Designing a nanobody against a Gly d 2.02-like protein

The starting design is a 125-residue nanobody that sits against a largely hydrophobic surface of its target, a mite group 2 allergen Gly d 2.02-like protein from Diabrotica. Every structure and binding effect described here comes from computation, with nothing measured.

Target sequence: MNYYHVLTVLVVLVGYSSSTRVLQCPSGGALPTVEIVSNNVRCVQSPCMVYSGAPAYININFTATDNMPSITPKYIATSFGLPVPYPVGSNACPEITNVVCPITKGQLVSYTHKMVIPFFLPRITVGLSITFVNDADKSEIFCFTTDVQVQ

Starting nanobody: QVQLVESGGGLVQTGGSLRLSCAASGRTSSILMMGWFRQAPGKEREFVSSIFVAVGITFYANSVKGRFTISRDNAKNTVYLQMNSLKAEDTAVYYCAAHDPLLDEEDENDAGVYWGQGTQVTVSS

Numbering runs sequentially along each chain, without an antibody numbering scheme. The nanobody's framework and all three CDR loops gather around the target loop running from Pro118 to Pro122. CDR1 and CDR3 also cover the target's Tyr86 and Pro87, while CDR2 reaches its Ser79 to Val84 stretch. Each round mutates the current lead, initially this design.

1. What does L32F+H99F do? In CDR1, Leu32 touches the target's Tyr86 and Pro87; in CDR3, His99 touches its Pro118 and Phe120. Result: the pair is favored by the calculation and becomes the current lead. Both phenylalanines keep the old contacts, Phe32 adding the target's Val84 and Pro85, and Phe99 its Val116. Broad nonpolar rings probably cover this oily surface better, though neither mutation can be credited alone.

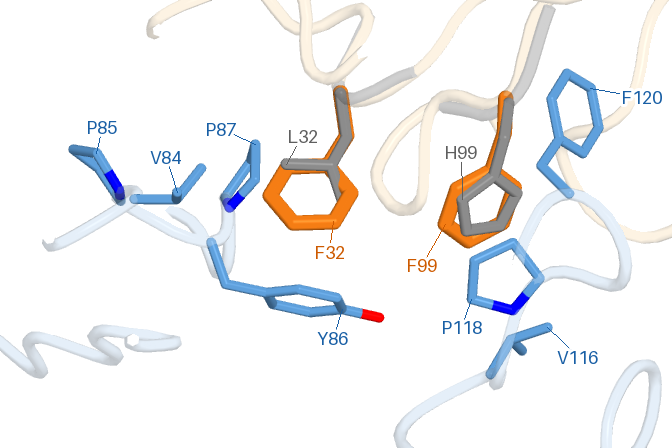
L32F+H99F beside the target's Val84 to Pro87, Val116, Pro118 and Phe120, with old side chains gray, new ones orange and target residues blue. The close-ups each come from a single predicted structure, whose polar contacts are dashed; the text follows the consensus of the predictions, so the two can differ.

2. How does S50A+V113I fare? CDR2's Ser50 lies against the target's Phe120 and hydrogen-bonds to its backbone, and CDR3's Val113 touches the same residue. Result: the variant underperforms in silico and is dropped. Ile113 reaches the target's Phe119 too, but Ala50 only grazes Phe120, and contacts with the target's Val84, Pro85 and Leu121 slip elsewhere. Losing the serine hydroxyl may contribute, although either mutation could be responsible.

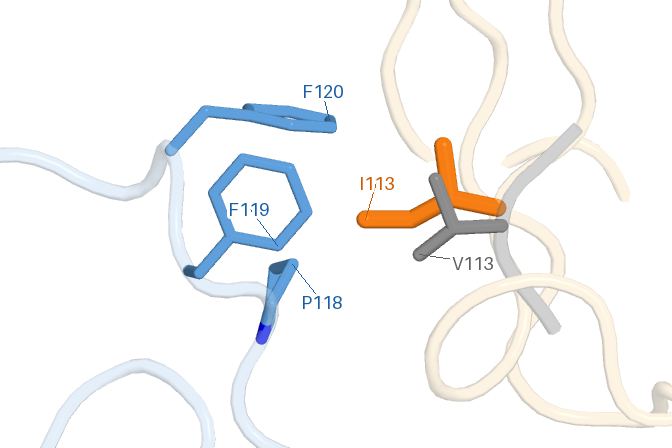
V113I beside the target's Pro118, Phe119 and Phe120.

3. What happens with P101V? Pro101, in CDR3, rests on the target's Tyr86 and Pro87. Result: it is strongly disfavored by the calculation, and proline stays. No reliable binding pose emerges, so new contacts cannot be described. Proline restricts the backbone and may hold CDR3 in a shape that valine cannot maintain.

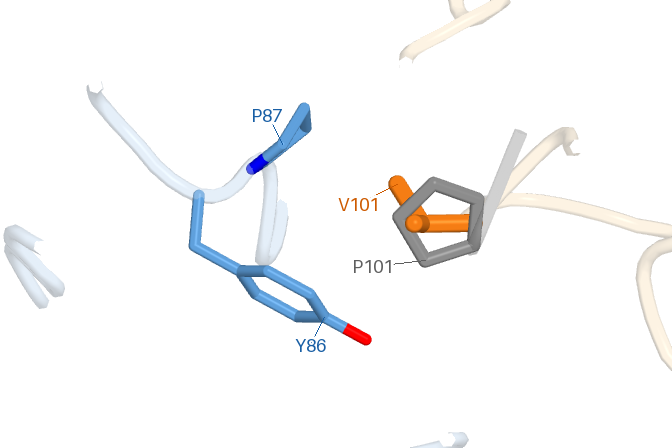
P101V with the target's Tyr86 and Pro87.

4. And G35D+I57F? Gly35, at the end of CDR1, just brushes the target's Phe120, while CDR2's Ile57 touches its Ser79, Phe80 and Leu82. Result: the pair performs about equally in silico and is not adopted. Asp35 meets Phe120, Phe57 keeps only Phe80, and the binder's Val55 picks up Leu82. Its Ser50 loses Phe120, hydrogen bond included, and its Phe32 loses the target's Pro85. Gains and losses may cancel, and that bond appears dispensable in this combination.

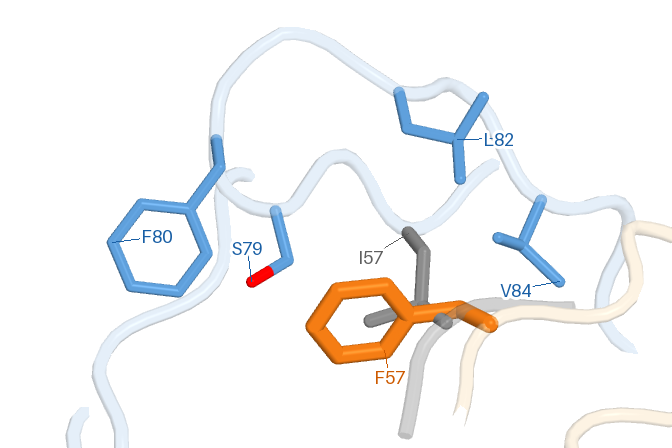
I57F near the target's Ser79, Phe80, Leu82 and Val84.

5. What does a hydroxyl do in F32Y? The binder's Phe32 spans the target's Val84 to Pro87. Result: tyrosine underperforms in silico, so phenylalanine remains. Tyr32 keeps those contacts and hydrogen-bonds to the backbone of the target's Pro85, and the binder's Phe47 gains the target's Pro122. However, other binder residues lose the target's Ser79, Gly89 and Leu121. The new bond may not repay the cost of stripping water from the hydroxyl and shifting the surrounding fit.

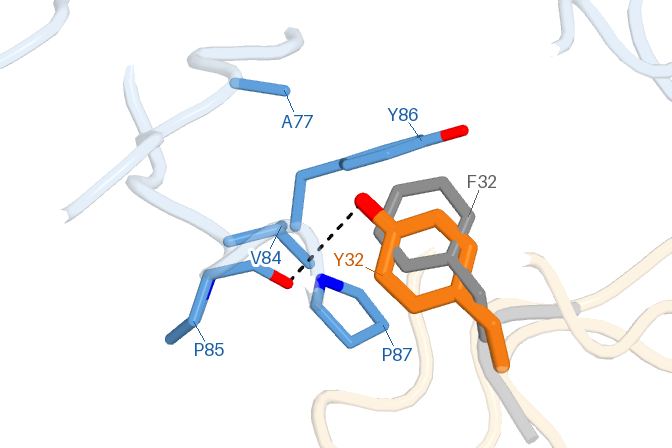
F32Y alongside the target's Val84, Pro85, Tyr86 and Pro87.

6. What follows from F59E? CDR2's Phe59 lies among the target's Phe80, Leu121, Pro122 and Ile124. Result: the calculation heavily disfavors it, and it is discarded. Of these, Glu59 retains only Pro122. Although the binder's Val55 gains the target's Leu82, its Phe32 loses Pro85, its Phe47 leaves Phe120, and its Ser50 no longer hydrogen-bonds there. A carboxylate is probably a poor substitute for a ring in this nonpolar patch, which offers no complementary charge.

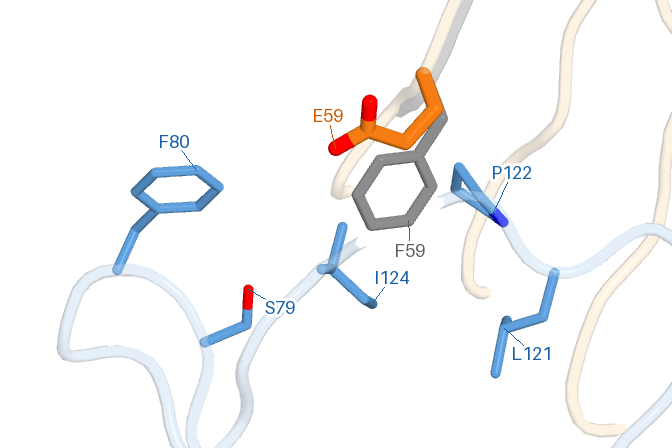
F59E with the target's Phe80, Leu121, Pro122 and Ile124.

7. What about G112N? Gly112, in CDR3, has no consistent contact with the target. Result: this mutation outperforms in silico and joins the current lead. Asn112 touches the target's Val116, and the binder's Met33 gains the target's Pro118. The side chain plausibly extends the contact surface, and replacing a flexible glycine may also steady the loop.

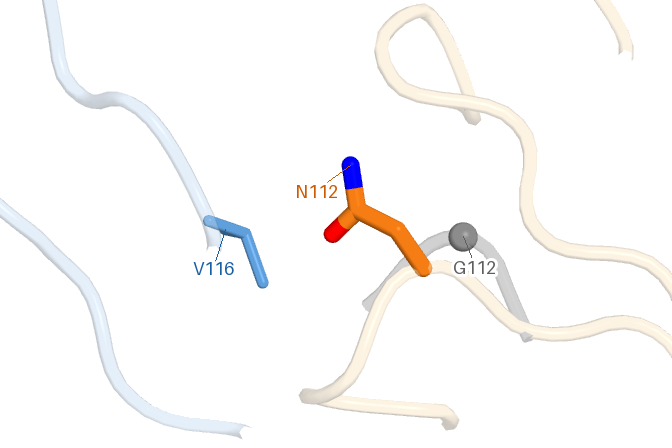
G112N next to the target's Val116.

8. Where does F32V+L102F take the design? The binder's Phe32 covers the target's Val84 to Pro87, and CDR3's Leu102 covers its Pro87, Val88 and Gly89. Result: the variant underperforms by a wide margin in silico and is set aside. Phe102 has the same partners as leucine, whereas Val32 keeps only Pro87, and the binder's Ile57 loses the target's Ser79. Valine's short reach is the likelier cause, but the two mutations are not separated.

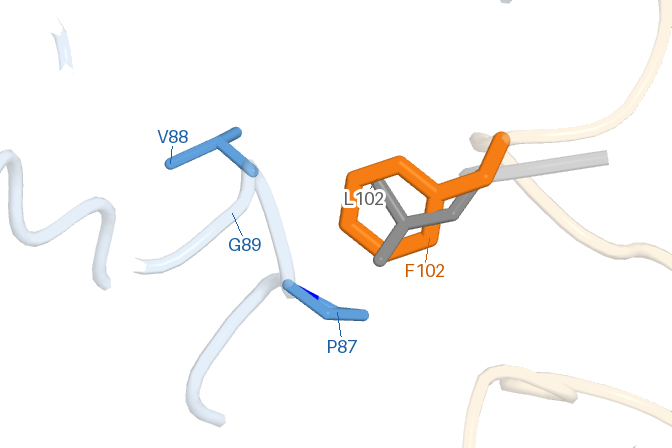
L102F against the target's Pro87, Val88 and Gly89.

9. How does F32L+N112G compare? The binder's Phe32 lies along the target's Val84 to Pro87, and its Asn112 touches Val116; both return to their starting identities. Result: the pair is disfavored by the calculation, leaving the current lead intact. Leu32 gives up Val84 and Pro85, Gly112 gives up Val116, and the binder's Ala111 loses the target's Phe119. Reduced coverage is a plausible reason, but removing Asn112 could explain the decline without any cost at position 32.

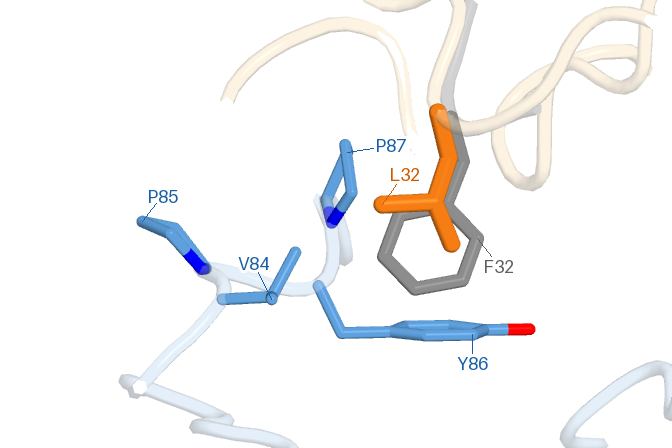
F32L beside the target's Val84 to Pro87.

10. What does G35I bring? The binder's Gly35 only skims the target's Phe120. Result: it is sharply disfavored by the calculation, and glycine is kept. Ile35 touches Phe120, but the binder's Phe47 loses that residue, while its Met33 and Phe32 lose the target's Pro118 and Pro85, respectively. Since aspartate was tolerated in round 4, albeit with another mutation, the problem may be isoleucine's branched bulk rather than the mere presence of a side chain.

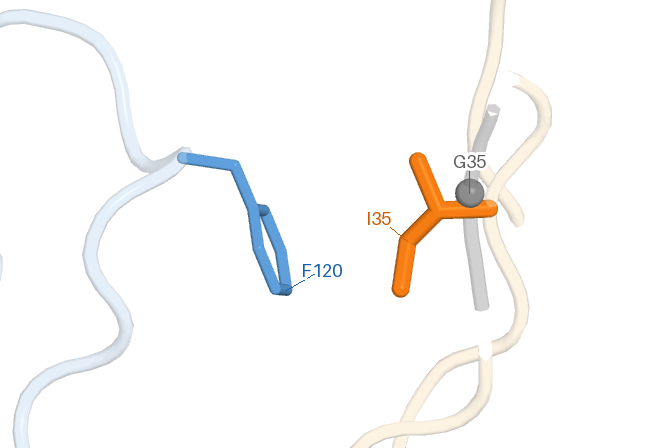
G35I next to the target's Phe120.

11. How does M33L perform? CDR1's Met33 contacts the target's Pro118, Phe120 and Leu121. Result: leucine underperforms in silico and is not carried forward. Leu33 touches the same residues, so the contacts do not explain the difference. Perhaps methionine's flexible, unbranched chain fits among them more closely.

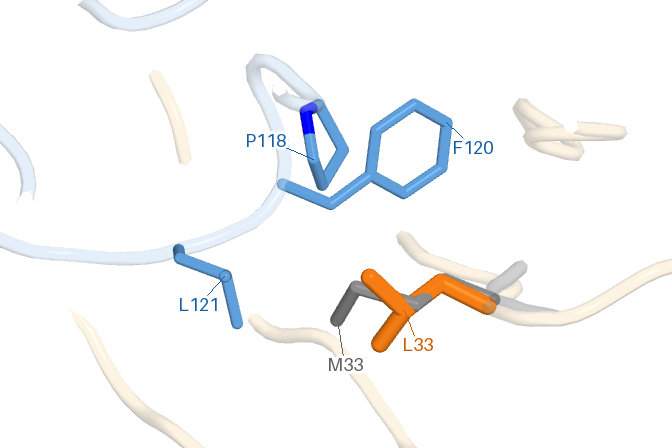
M33L with the target's Pro118, Phe120 and Leu121.

12. What does a charge do in S29D? CDR1's Ser29 makes no lasting contact with the target. Result: the calculation finds little difference, and the current lead keeps serine. Asp29 also stays clear of the target, presumably leaving its charge exposed to water.

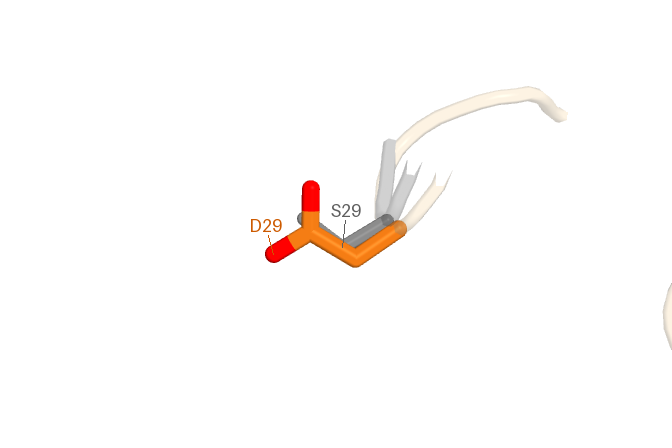
S29D, with no target residue near enough to be drawn.

13. What comes of F59T+A98Y? The binder's Phe59 now rests on the target's Leu121, Pro122 and Ile124, while CDR3's Ala98 grazes its Phe120. Result: the pair underperforms severely in silico and is dropped. The model finds no dependable pose. Losing the ring at position 59 may hurt, as round 6 suggests, but a bulky tyrosine could also disturb the base of CDR3.

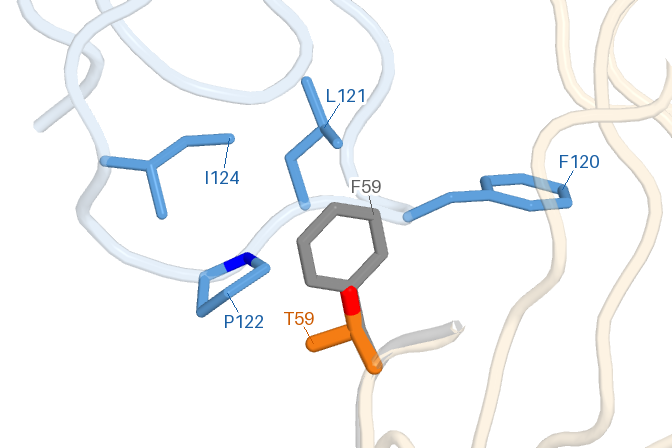
F59T, overlaid on the earlier design's pose, with the target's Phe120, Leu121, Pro122 and Ile124.

14. What is the effect of S30A+S50T? CDR1's Ser30 touches the target's Pro87, and CDR2's Ser50 both contacts its Phe120 and hydrogen-bonds to that backbone. Result: the calculation strongly disfavors the pair, and both serines stay. Ala30 scarcely reaches Pro87, while Thr50 touches Phe120 without the hydrogen bond. Elsewhere, the binder's Phe32, Phe59 and Ala97 lose the target's Pro85, Leu121 and Phe120, respectively. Threonine's extra methyl may upset the fit, though the alanine could share the blame.

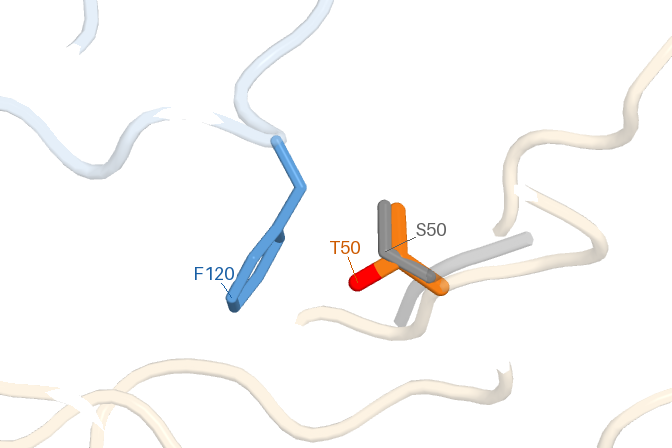
S50T beside the target's Phe120.

15. What does F99I change? In the current lead, CDR3's Phe99 bridges the target's Tyr86, Val116, Pro118 and Phe120. Result: isoleucine is disfavored by the calculation, so the ring remains. Ile99 gains Phe119 but gives up Tyr86 and Val116. The binder's Phe32 trades the target's Pro85 for Pro118, its Ala97 leaves Phe120, and its Ser50 loses the hydrogen bond. Hydrophobicity alone seems insufficient; the ring's reach probably matters.

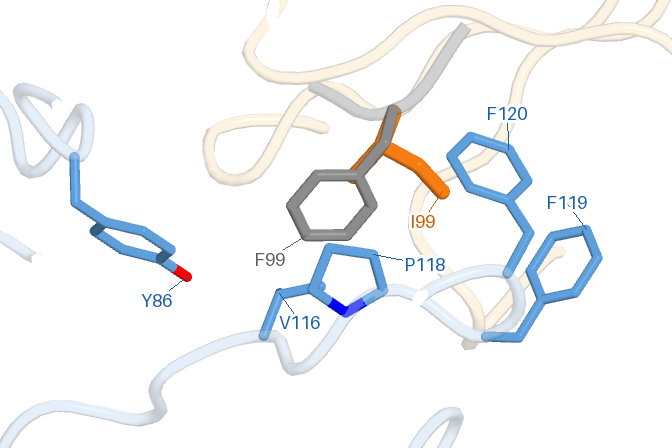
F99I among the target's Tyr86, Val116, Pro118, Phe119 and Phe120.

16. How does P101L fare? The binder's Pro101 sits on the target's Tyr86 and Pro87. Result: it underperforms greatly in silico and is discarded. Leu101 keeps both partners, and the binder's Phe32 and Leu103 gain the target's Pro118 and Val88, respectively. However, its Phe32, Phe52 and Phe99 lose Pro85, Leu121 and Tyr86, in that order. Together with round 3, this suggests that proline's value lies in shaping the loop.

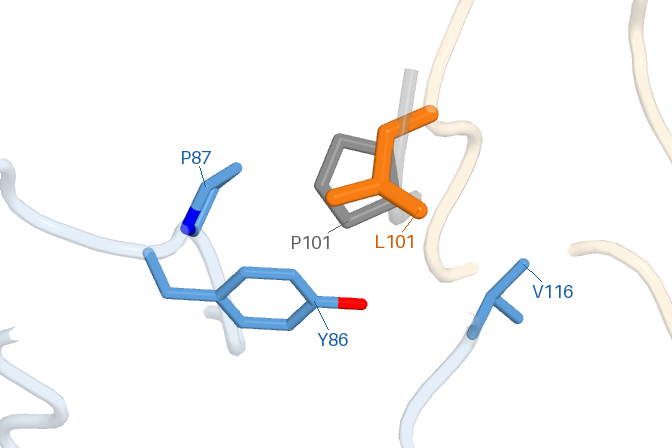
P101L near the target's Tyr86, Pro87 and Val116.

The best design overall comes from round 7 and carries L32F+H99F+G112N. It far outperforms the start in silico, and its interface is predicted with confidence.

Final nanobody: QVQLVESGGGLVQTGGSLRLSCAASGRTSSIFMMGWFRQAPGKEREFVSSIFVAVGITFYANSVKGRFTISRDNAKNTVYLQMNSLKAEDTAVYYCAAFDPLLDEEDENDANVYWGQGTQVTVSS

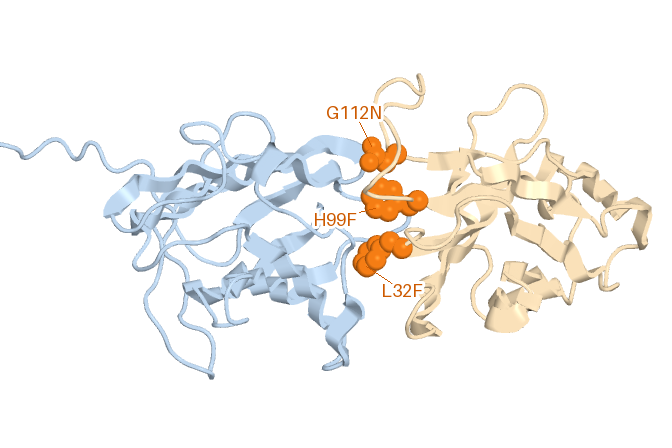
The whole final complex, with the target pale blue, the binder pale orange and side chains that differ from the start shown as orange spheres.

What, then, does this target want? The predictions favor broad nonpolar coverage. The target's Phe119 and Phe120 anchor the modelled interface, surrounded by binder residues including Met33, Phe37, Phe47, Ala97, Val113 and Trp115. On the binder, the calculations favor phenylalanine at 32 along the target's Val84 to Pro87, at 59 against its Leu121, Pro122 and Ile124, and at 99 between its Tyr86 and Phe120. They also favor flexible methionine at 33, rigid proline at 101 and asparagine at 112 beside the target's Val116. Small serine at 50 is worth keeping, though it was only changed in pairs.

The predictions argue against charge at binder position 59, a ring hydroxyl at 32, branched bulk at 35, and aliphatic replacements for Phe99 or Pro101. An added contact or hydrogen bond is no guarantee of tighter predicted binding, especially when it unsettles the packing around it.